Client: The target is a putative tRNA (cytidine(34)-2'-O)-methyltransferase from the PVC group of bacteria. What is its binding site like?

Target sequence: MNVSLVLVHPEIPHNTGAIGRVCVALDMRLHLIQPLGFNLRDRHLRRAGLDYWEHLDLTLHRSWEQFLETEQPSALCMVSSKGTRSCYDYHFKPGTHIVLGSESGGFPEPLYTTYAGQLVNIPMPGPHARCLNLATAAAIVAYEAFRQLARPNNLEESTA

Starting binder: QDYYEVLRVAERLIDRVYYLLRNFPDDAKAIIRAANELSNFMEDFEEENPDVRGIRRYRYVEAQYDELYDALEDFWDDLGY

This is the structural model for those sequences.
């Protein structure tokens, strides 16, 4: 599965550590767009990442622009509560980058404007829902991408 | 290096995060910035001073920092962060 996760300006180290575990579990690359709120040496990131963090394919980018230039993503799934399309209706394909914003502020405002047509939400029908933890949101969307791409031909039969 | 002055800075940063948690719980950005300032300070101090864990005063400050971080995790959980 050729899907990557991207965190734009993450702020809370244990969330990034937990997302790193998800990436290792799914064999996804993780991209972090600077500035970060914390050092990658942060002990709480390391605790949340456990021994998974050592196996993570991690790339830092000094800016969103540098990320675009370097990676040239073929599709961007911009996860935001401002999106009207559900992640369950989004069509994932190889080369998709799943992008999440910061815990406290989401995306920088220019990204909402530039990528308005690519915003994707996670449905929260509960009457008391406010927001999802960043690592929870990342995992939900990453595993939906996995569900779609890891089983494209479930109709093929075993010849055994 | 003068560990007493550096450790007093760490203690003041810990106190500031507790102060914000108690008095300004609605200002998540301020709390995040204060928590990250403290975390960055602790990581930089340990990197510059690899033997500091042998100092009893440091281990006490580290325990206070770890306890604060448990409270921060609970606080982030309540906010959905």
């Amino acid at each position: 599965m050729n899907v990557s996760l991207v965190l734009v300006h993450p702020e809370i180290p244990h969330n990034t550590g937990a997302i790193g575990r998800v990436c290792v579990a799914l064999d996804m690359r993780l991209h972090l767009i600077q500035p970060l709120g914390f050092n990658l040496r942060d002990r709480h990131l390391r605790r949340a990442g456990l021994d998974y963090w050592e196996h993570l394919d991690l790339t830092l980018h000094r800016s969103w622009e540098q990320f675009l230039e370097t990676e040239q993503p073929s599709a961007l799934c911009m996860v935001s509560s401002k999106g009207t399309r559900s992640c369950y209706d989004y069509h994932f394909k190889p080369g998709t980058h799943i992008v999440l914003g910061s815990e406290s502020g989401g995306f920088p405002e220019p990204l909402y404007t530039t990528y308005a047509g690519q915003l994707v939400n996670i449905p929260m029908p509960g009457p008391h829902a406010r927001c999802l933890n960043l690592a929870t949101a990342a995992a939900i969307v990453a595993y939906e991408a996995f569900r779609q791409l890891a089983r494209p031909n479930n109709l093929e039969e075993s010849t055994a | 290096q003068d560990y007493y002055e550096v450790l007093r800075v760490a203690e003041r940063l810990i106190d500031r995060v507790y102060y914000l948690l108690r008095n300004f719980p609605d200002d998540a950005k301020a709390i995040i910035r204060a928590a990250n300032e403290l975390s960055n300070f602790m990581e930089d101090f340990e990197e510059e001073n690899p033997d500091v864990r042998g100092i009893r005063r440091y281990r006490y400050v580290e325990a206070q920092y770890d306890e604060l971080y448990d409270a921060l995790e609970d606080f982030w959980d309540d906010l959905g962060y």

Consultant: The binder's second and third helices face an arginine-rich stretch around target R43, a patch around I12 and H14, and loops bearing S104 and N133. All structures and binding effects here are computed, not measured.

Client: What does L13K+E62D do? Binder L13, in helix 1, has no lasting target contact; E62, in helix 3, forms a salt bridge with target R43.

Consultant: The modelled interface improves, making this the baseline. D62 keeps the bridge, and binder D66 also pairs with target R43. The shorter acid may position that arginine better, though a contribution from the noncontacting K13 cannot be excluded.

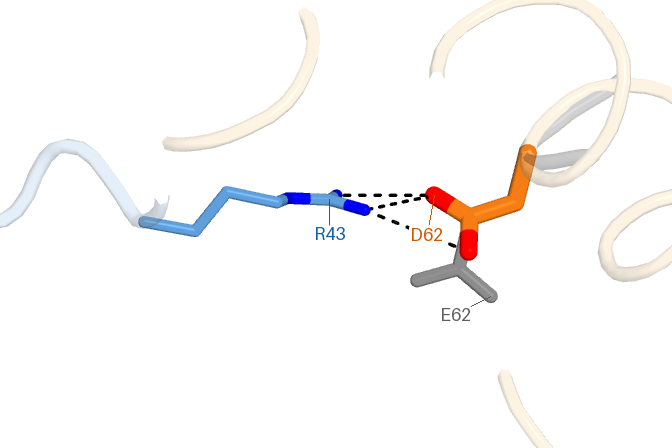
E62D beside target R43, with the old side chain gray, the new one orange and target residues blue. Here and below, any dashes link polar atoms that lie close in one sampled model; the text follows the consensus of the predictions, so the two can differ.

Client: And Y69L+L79Y, in helix 3? Y69 hydrogen-bonds to target H14 and packs against H14 and H44; L79 grazes target C131.

Consultant: This variant is predicted to bind far worse. L69 retains only target H44, Y79 brushes target R130, and several polar contacts elsewhere disappear. Losing a ring that spans both histidines is a plausible cause.

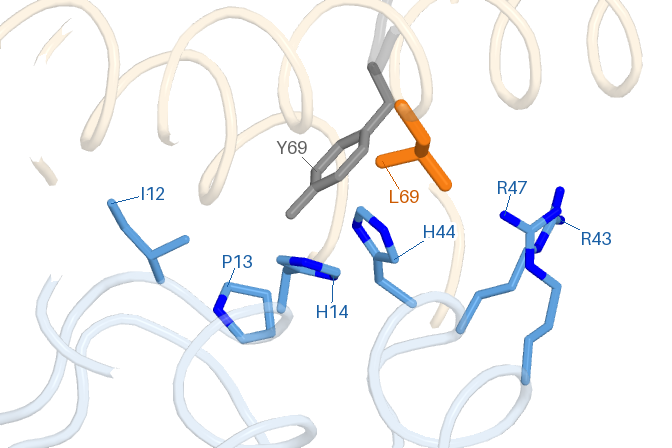
Y69L among target I12, P13, H14, R43, H44 and R47.

Client: What about K29Q+Y81R? K29, in helix 2, hydrogen-bonds to target S104. The terminal Y81 rests against target I12, E103 and S104, with a backbone hydrogen bond to N133.

Consultant: The modelled interface deteriorates sharply. Q29 hardly reaches target S104, and R81 keeps only target E103. Arginine probably cannot reproduce the aromatic packing, although either mutation could be responsible.

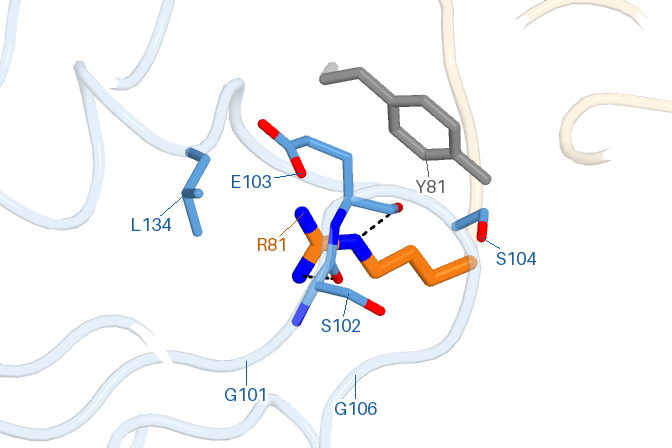
Y81R near target E103, S104 and L134, with the old binder laid onto the new pose.

Client: How does E43K+E47K+G80A fare? In helix 2, E43 touches target D42 and bonds to R43's backbone and side chain, while E47 pairs with target R41. In the tail, G80 shares a backbone hydrogen bond with target N133.

Consultant: It is expected to hurt greatly. The binder cannot be placed reliably, so its new contacts are unknown. Lysines facing arginines would presumably turn attraction into repulsion.

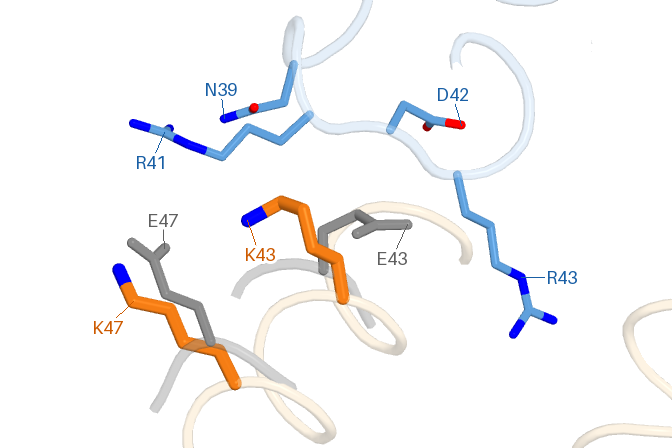
E43K+E47K with target N39, R41, D42 and R43.

Client: And K29G+N36D+E47D, all in helix 2? K29 bonds to target S104, N36 to the backbone of target E11 and G37, and E47 to target R41.

Consultant: Predicted binding is worse. G29 loses its contact, D36 bonds instead to the backbone of target N39, and D47 keeps its salt bridge. Unlike asparagine, aspartate has no side-chain hydrogen-bond donor, which may explain the rearrangement.

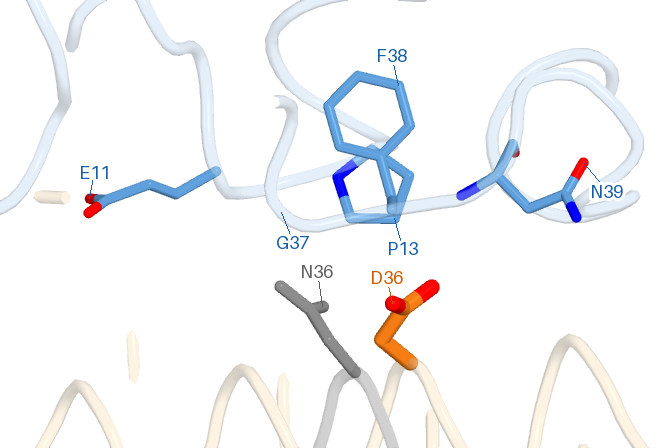
N36D beside target E11, G37, F38 and N39.

Client: What happens with I32T+E73Q? I32, in helix 2, lies against target E11 and I12; E73, in helix 3, skims target H14.

Consultant: The modelled interface deteriorates. Q73 gains packing against target H14, but T32 only grazes its partners, and binder K29 loses its hydrogen bond. Threonine may be too small and polar for this patch.

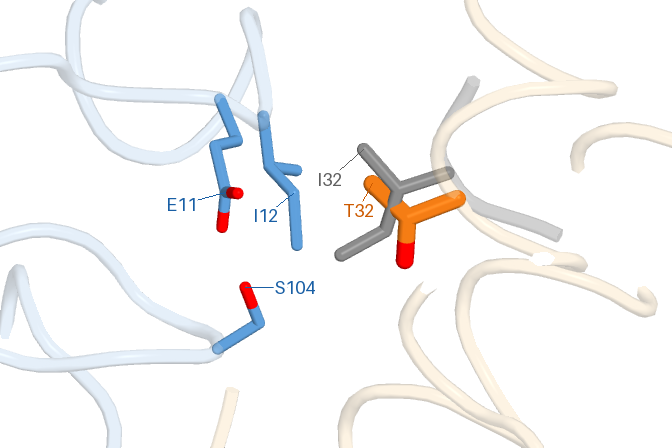
I32T near target E11, I12 and S104.

Client: How about E43D+D66E? Both E43 and D66, from helices 2 and 3, form salt bridges with target R43; E43 also bonds to its backbone and touches target D42.

Consultant: This is predicted to bind better and becomes the baseline. D43 keeps both links to target R43, despite the like charge of nearby D42. E66 bridges target R43 and R47 and hydrogen-bonds to H44. Its extra reach likely helps, though neither mutation appears alone.

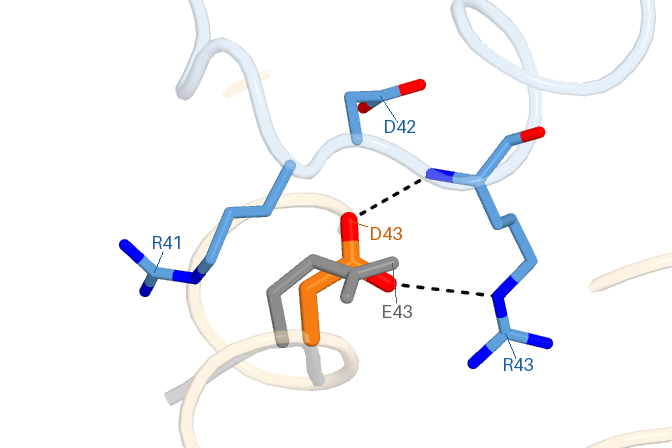
E43D beside target R41, D42 and R43.

Client: And N40D+F75Y+W76Y? N40, in helix 2, bonds to the backbone of target N39. In helix 3, F75 has no persistent target contact, and W76 leans on target I12.

Consultant: Together they are expected to help, and all three join the baseline. Y76 packs against both target I12 and H14, perhaps a better fit for the smaller ring. Y75 stays out of contact. D40 loses the hydrogen bond and sits near the negative target D42, so its contacts do not explain the gain.

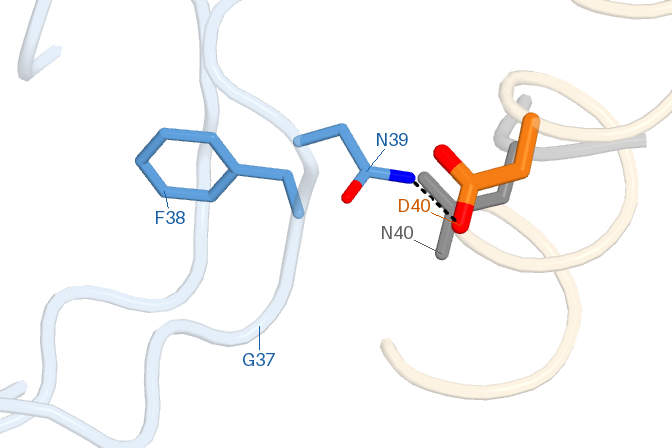
N40D beside target G37, F38 and N39.

Client: What of D43K+E47K+Y81S? D43 pairs with target R43, E47 with target R41, and Y81 contacts target I12, E103, S104 and N133.

Consultant: The variant is predicted to bind much worse. K43 lies against target N39 and R41, K47 faces that same positive arginine, and S81 only brushes the target loops. Charge reversal and the missing ring probably both cost.

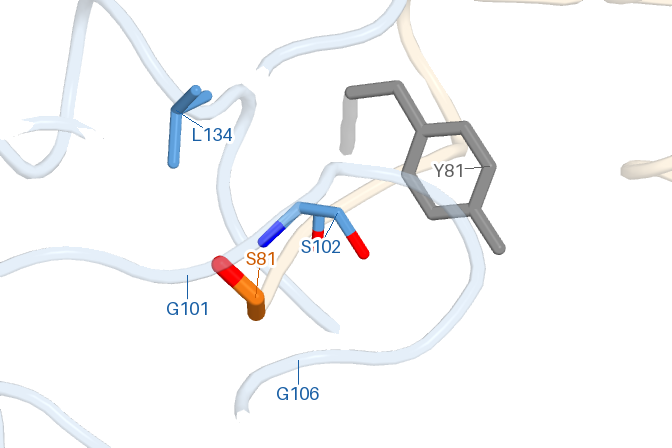
Y81S near target G101, S102, G106 and L134, with the old binder laid onto the new pose.

Client: And E46K+L79M? E46, in helix 2, forms a salt bridge with target R43; L79 lightly touches target C131.

Consultant: The modelled interface is about as good, so the baseline stays. K46 has no stable partner, and M79 remains marginal. This bridge seems dispensable, perhaps because other binder acids already surround target R43.

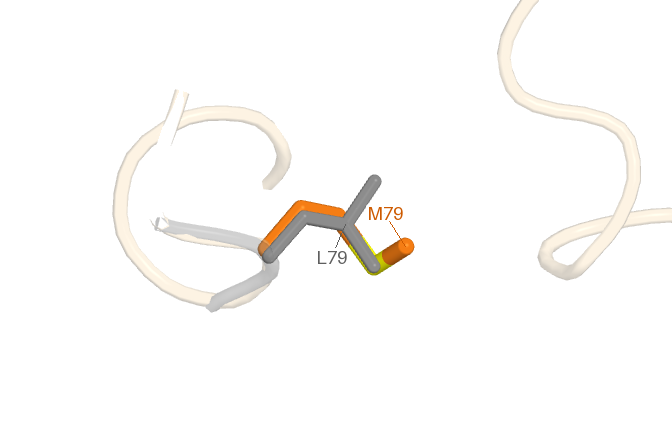
L79M, with no target residue close enough to draw.

Client: What does D44N+E46I do? In helix 2, D44 pairs with target R41 and E46 with target R43.

Consultant: Predicted binding is essentially unchanged, and neither mutation is kept. N44 hydrogen-bonds to target R41, possibly compensating for the lost salt bridge. I46 makes no lasting contact, again suggesting a tolerant position.

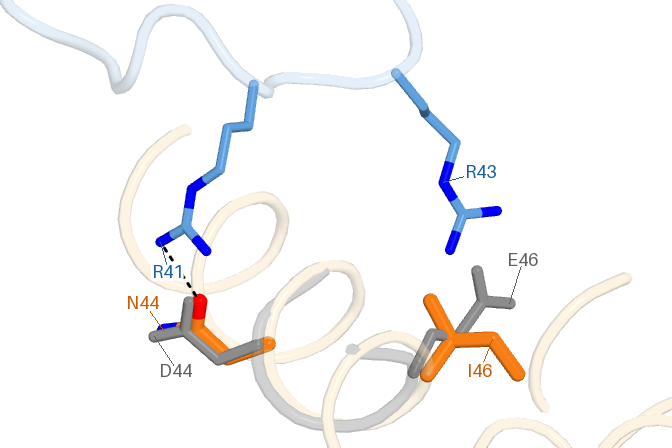
D44N+E46I with target R41 and R43.

Client: How does I32Y+Y69S+Y76H fare? I32 packs against target E11 and I12, Y69 against target H14 and H44, and Y76 against target I12 and H14.

Consultant: It is expected to hurt severely. No dependable bound arrangement emerges, so contacts cannot settle why. Crowding at binder position 32 and lost packing at 69 and 76 are all possible.

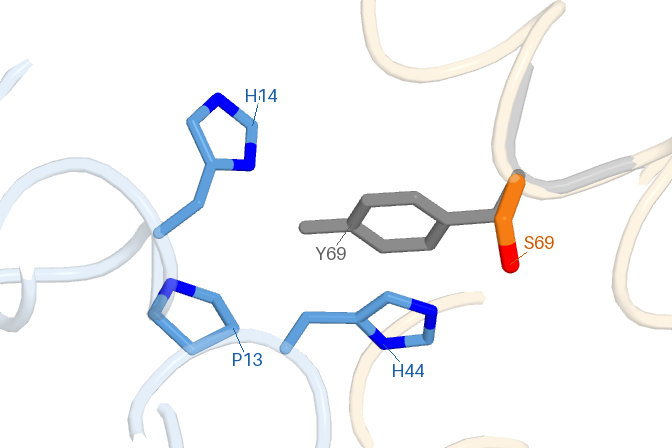
Y69S near target P13, H14 and H44, with the variant laid onto the earlier design's pose.

Client: And D40V+E47L+E66D? D40 lies near target D42, E47 pairs with target R41, and E66 engages target R43, H44 and R47.

Consultant: This one is predicted to bind worse. V40 and L47 make only glancing contacts, and D66 keeps just target R43. Removing one bridging acid and shortening another likely thins the polar network.

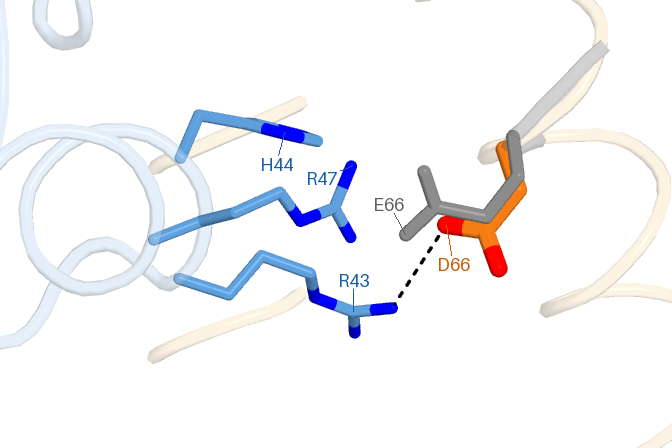
E66D beside target R43, H44 and R47.

Client: What about Y69R+G80A? Y69 spans target H14 and H44, while G80 now only skims target C131, L132 and N133.

Consultant: The modelled interface deteriorates greatly. R69 packs against and bonds to target H44 but loses H14. A80 makes faint contacts, and binder Y81 leaves target I12. As with leucine at 69, the missing ring may matter, but alanine could also distort the tail.

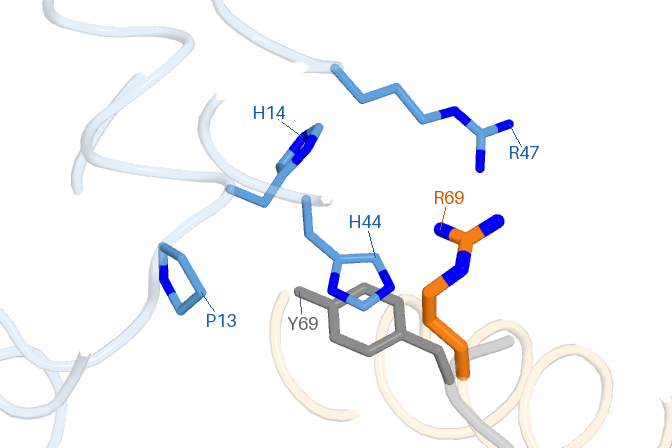
Y69R among target P13, H14, H44 and R47.

Client: And D62E+Y65L+E66D, in helix 3? D62 pairs with target R43; Y65 packs against target R43 and H44, hydrogen-bonding to the latter; E66 reaches both, plus target R47.

Consultant: The combination is expected to hurt. E62 keeps its bridge, L65 touches only target R43, and D66 engages only target R47. Binder Y69 also loses target H14. The loss of both hydrogen bonds to target H44 may loosen this region.

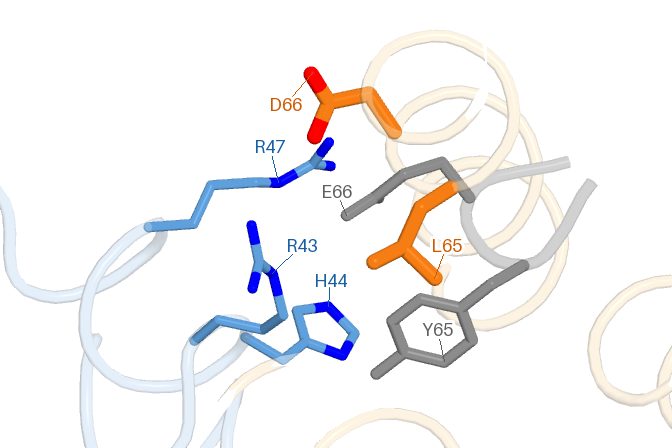
Y65L+E66D with target R43, H44 and R47.

Client: Which design comes out best overall?

Consultant: The baseline carrying L13K+N40D+E43D+E62D+D66E+F75Y+W76Y. It is predicted to bind far better than the start, with a confidently modelled interface.

Its sequence: QDYYEVLRVAERKIDRVYYLLRNFPDDAKAIIRAANELSDFMDDFEEENPDVRGIRRYRYVDAQYEELYDALEDYYDDLGY

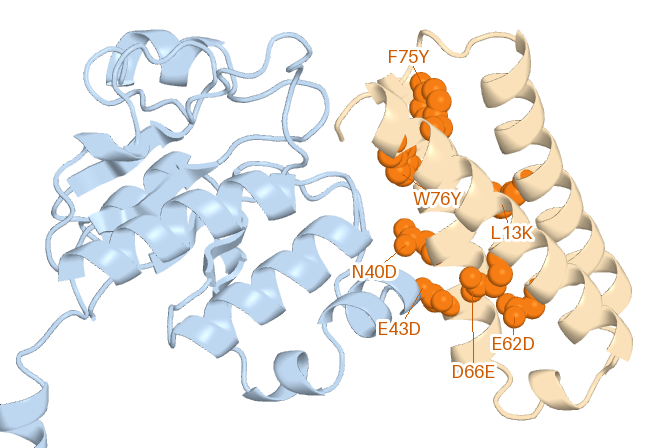
The final complex, with the target pale blue, the binder pale orange and side chains that differ from the start as orange spheres.

Client: So what does this target want from a binder?

Consultant: The predictions favor acids facing its arginines: binder D43 and D62 at target R43, binder E47 at target R41, and the longer binder E66 reaching target R43, H44 and R47. They also favor tyrosines at binder positions 65, 69 and 76, covering the target's histidines and I12, and at 81, against its loops. Binder I32 adds hydrophobic packing, while K29 and N36 supply hydrogen bonds.

Binder positions 44 and 46 look more forgiving. Because the mutations come in groups, individual roles remain inferences, but the predictions argue against lysines at binder 43 and 47, shrinking I32 or E66, replacing G80 with alanine, or giving up the interface tyrosines.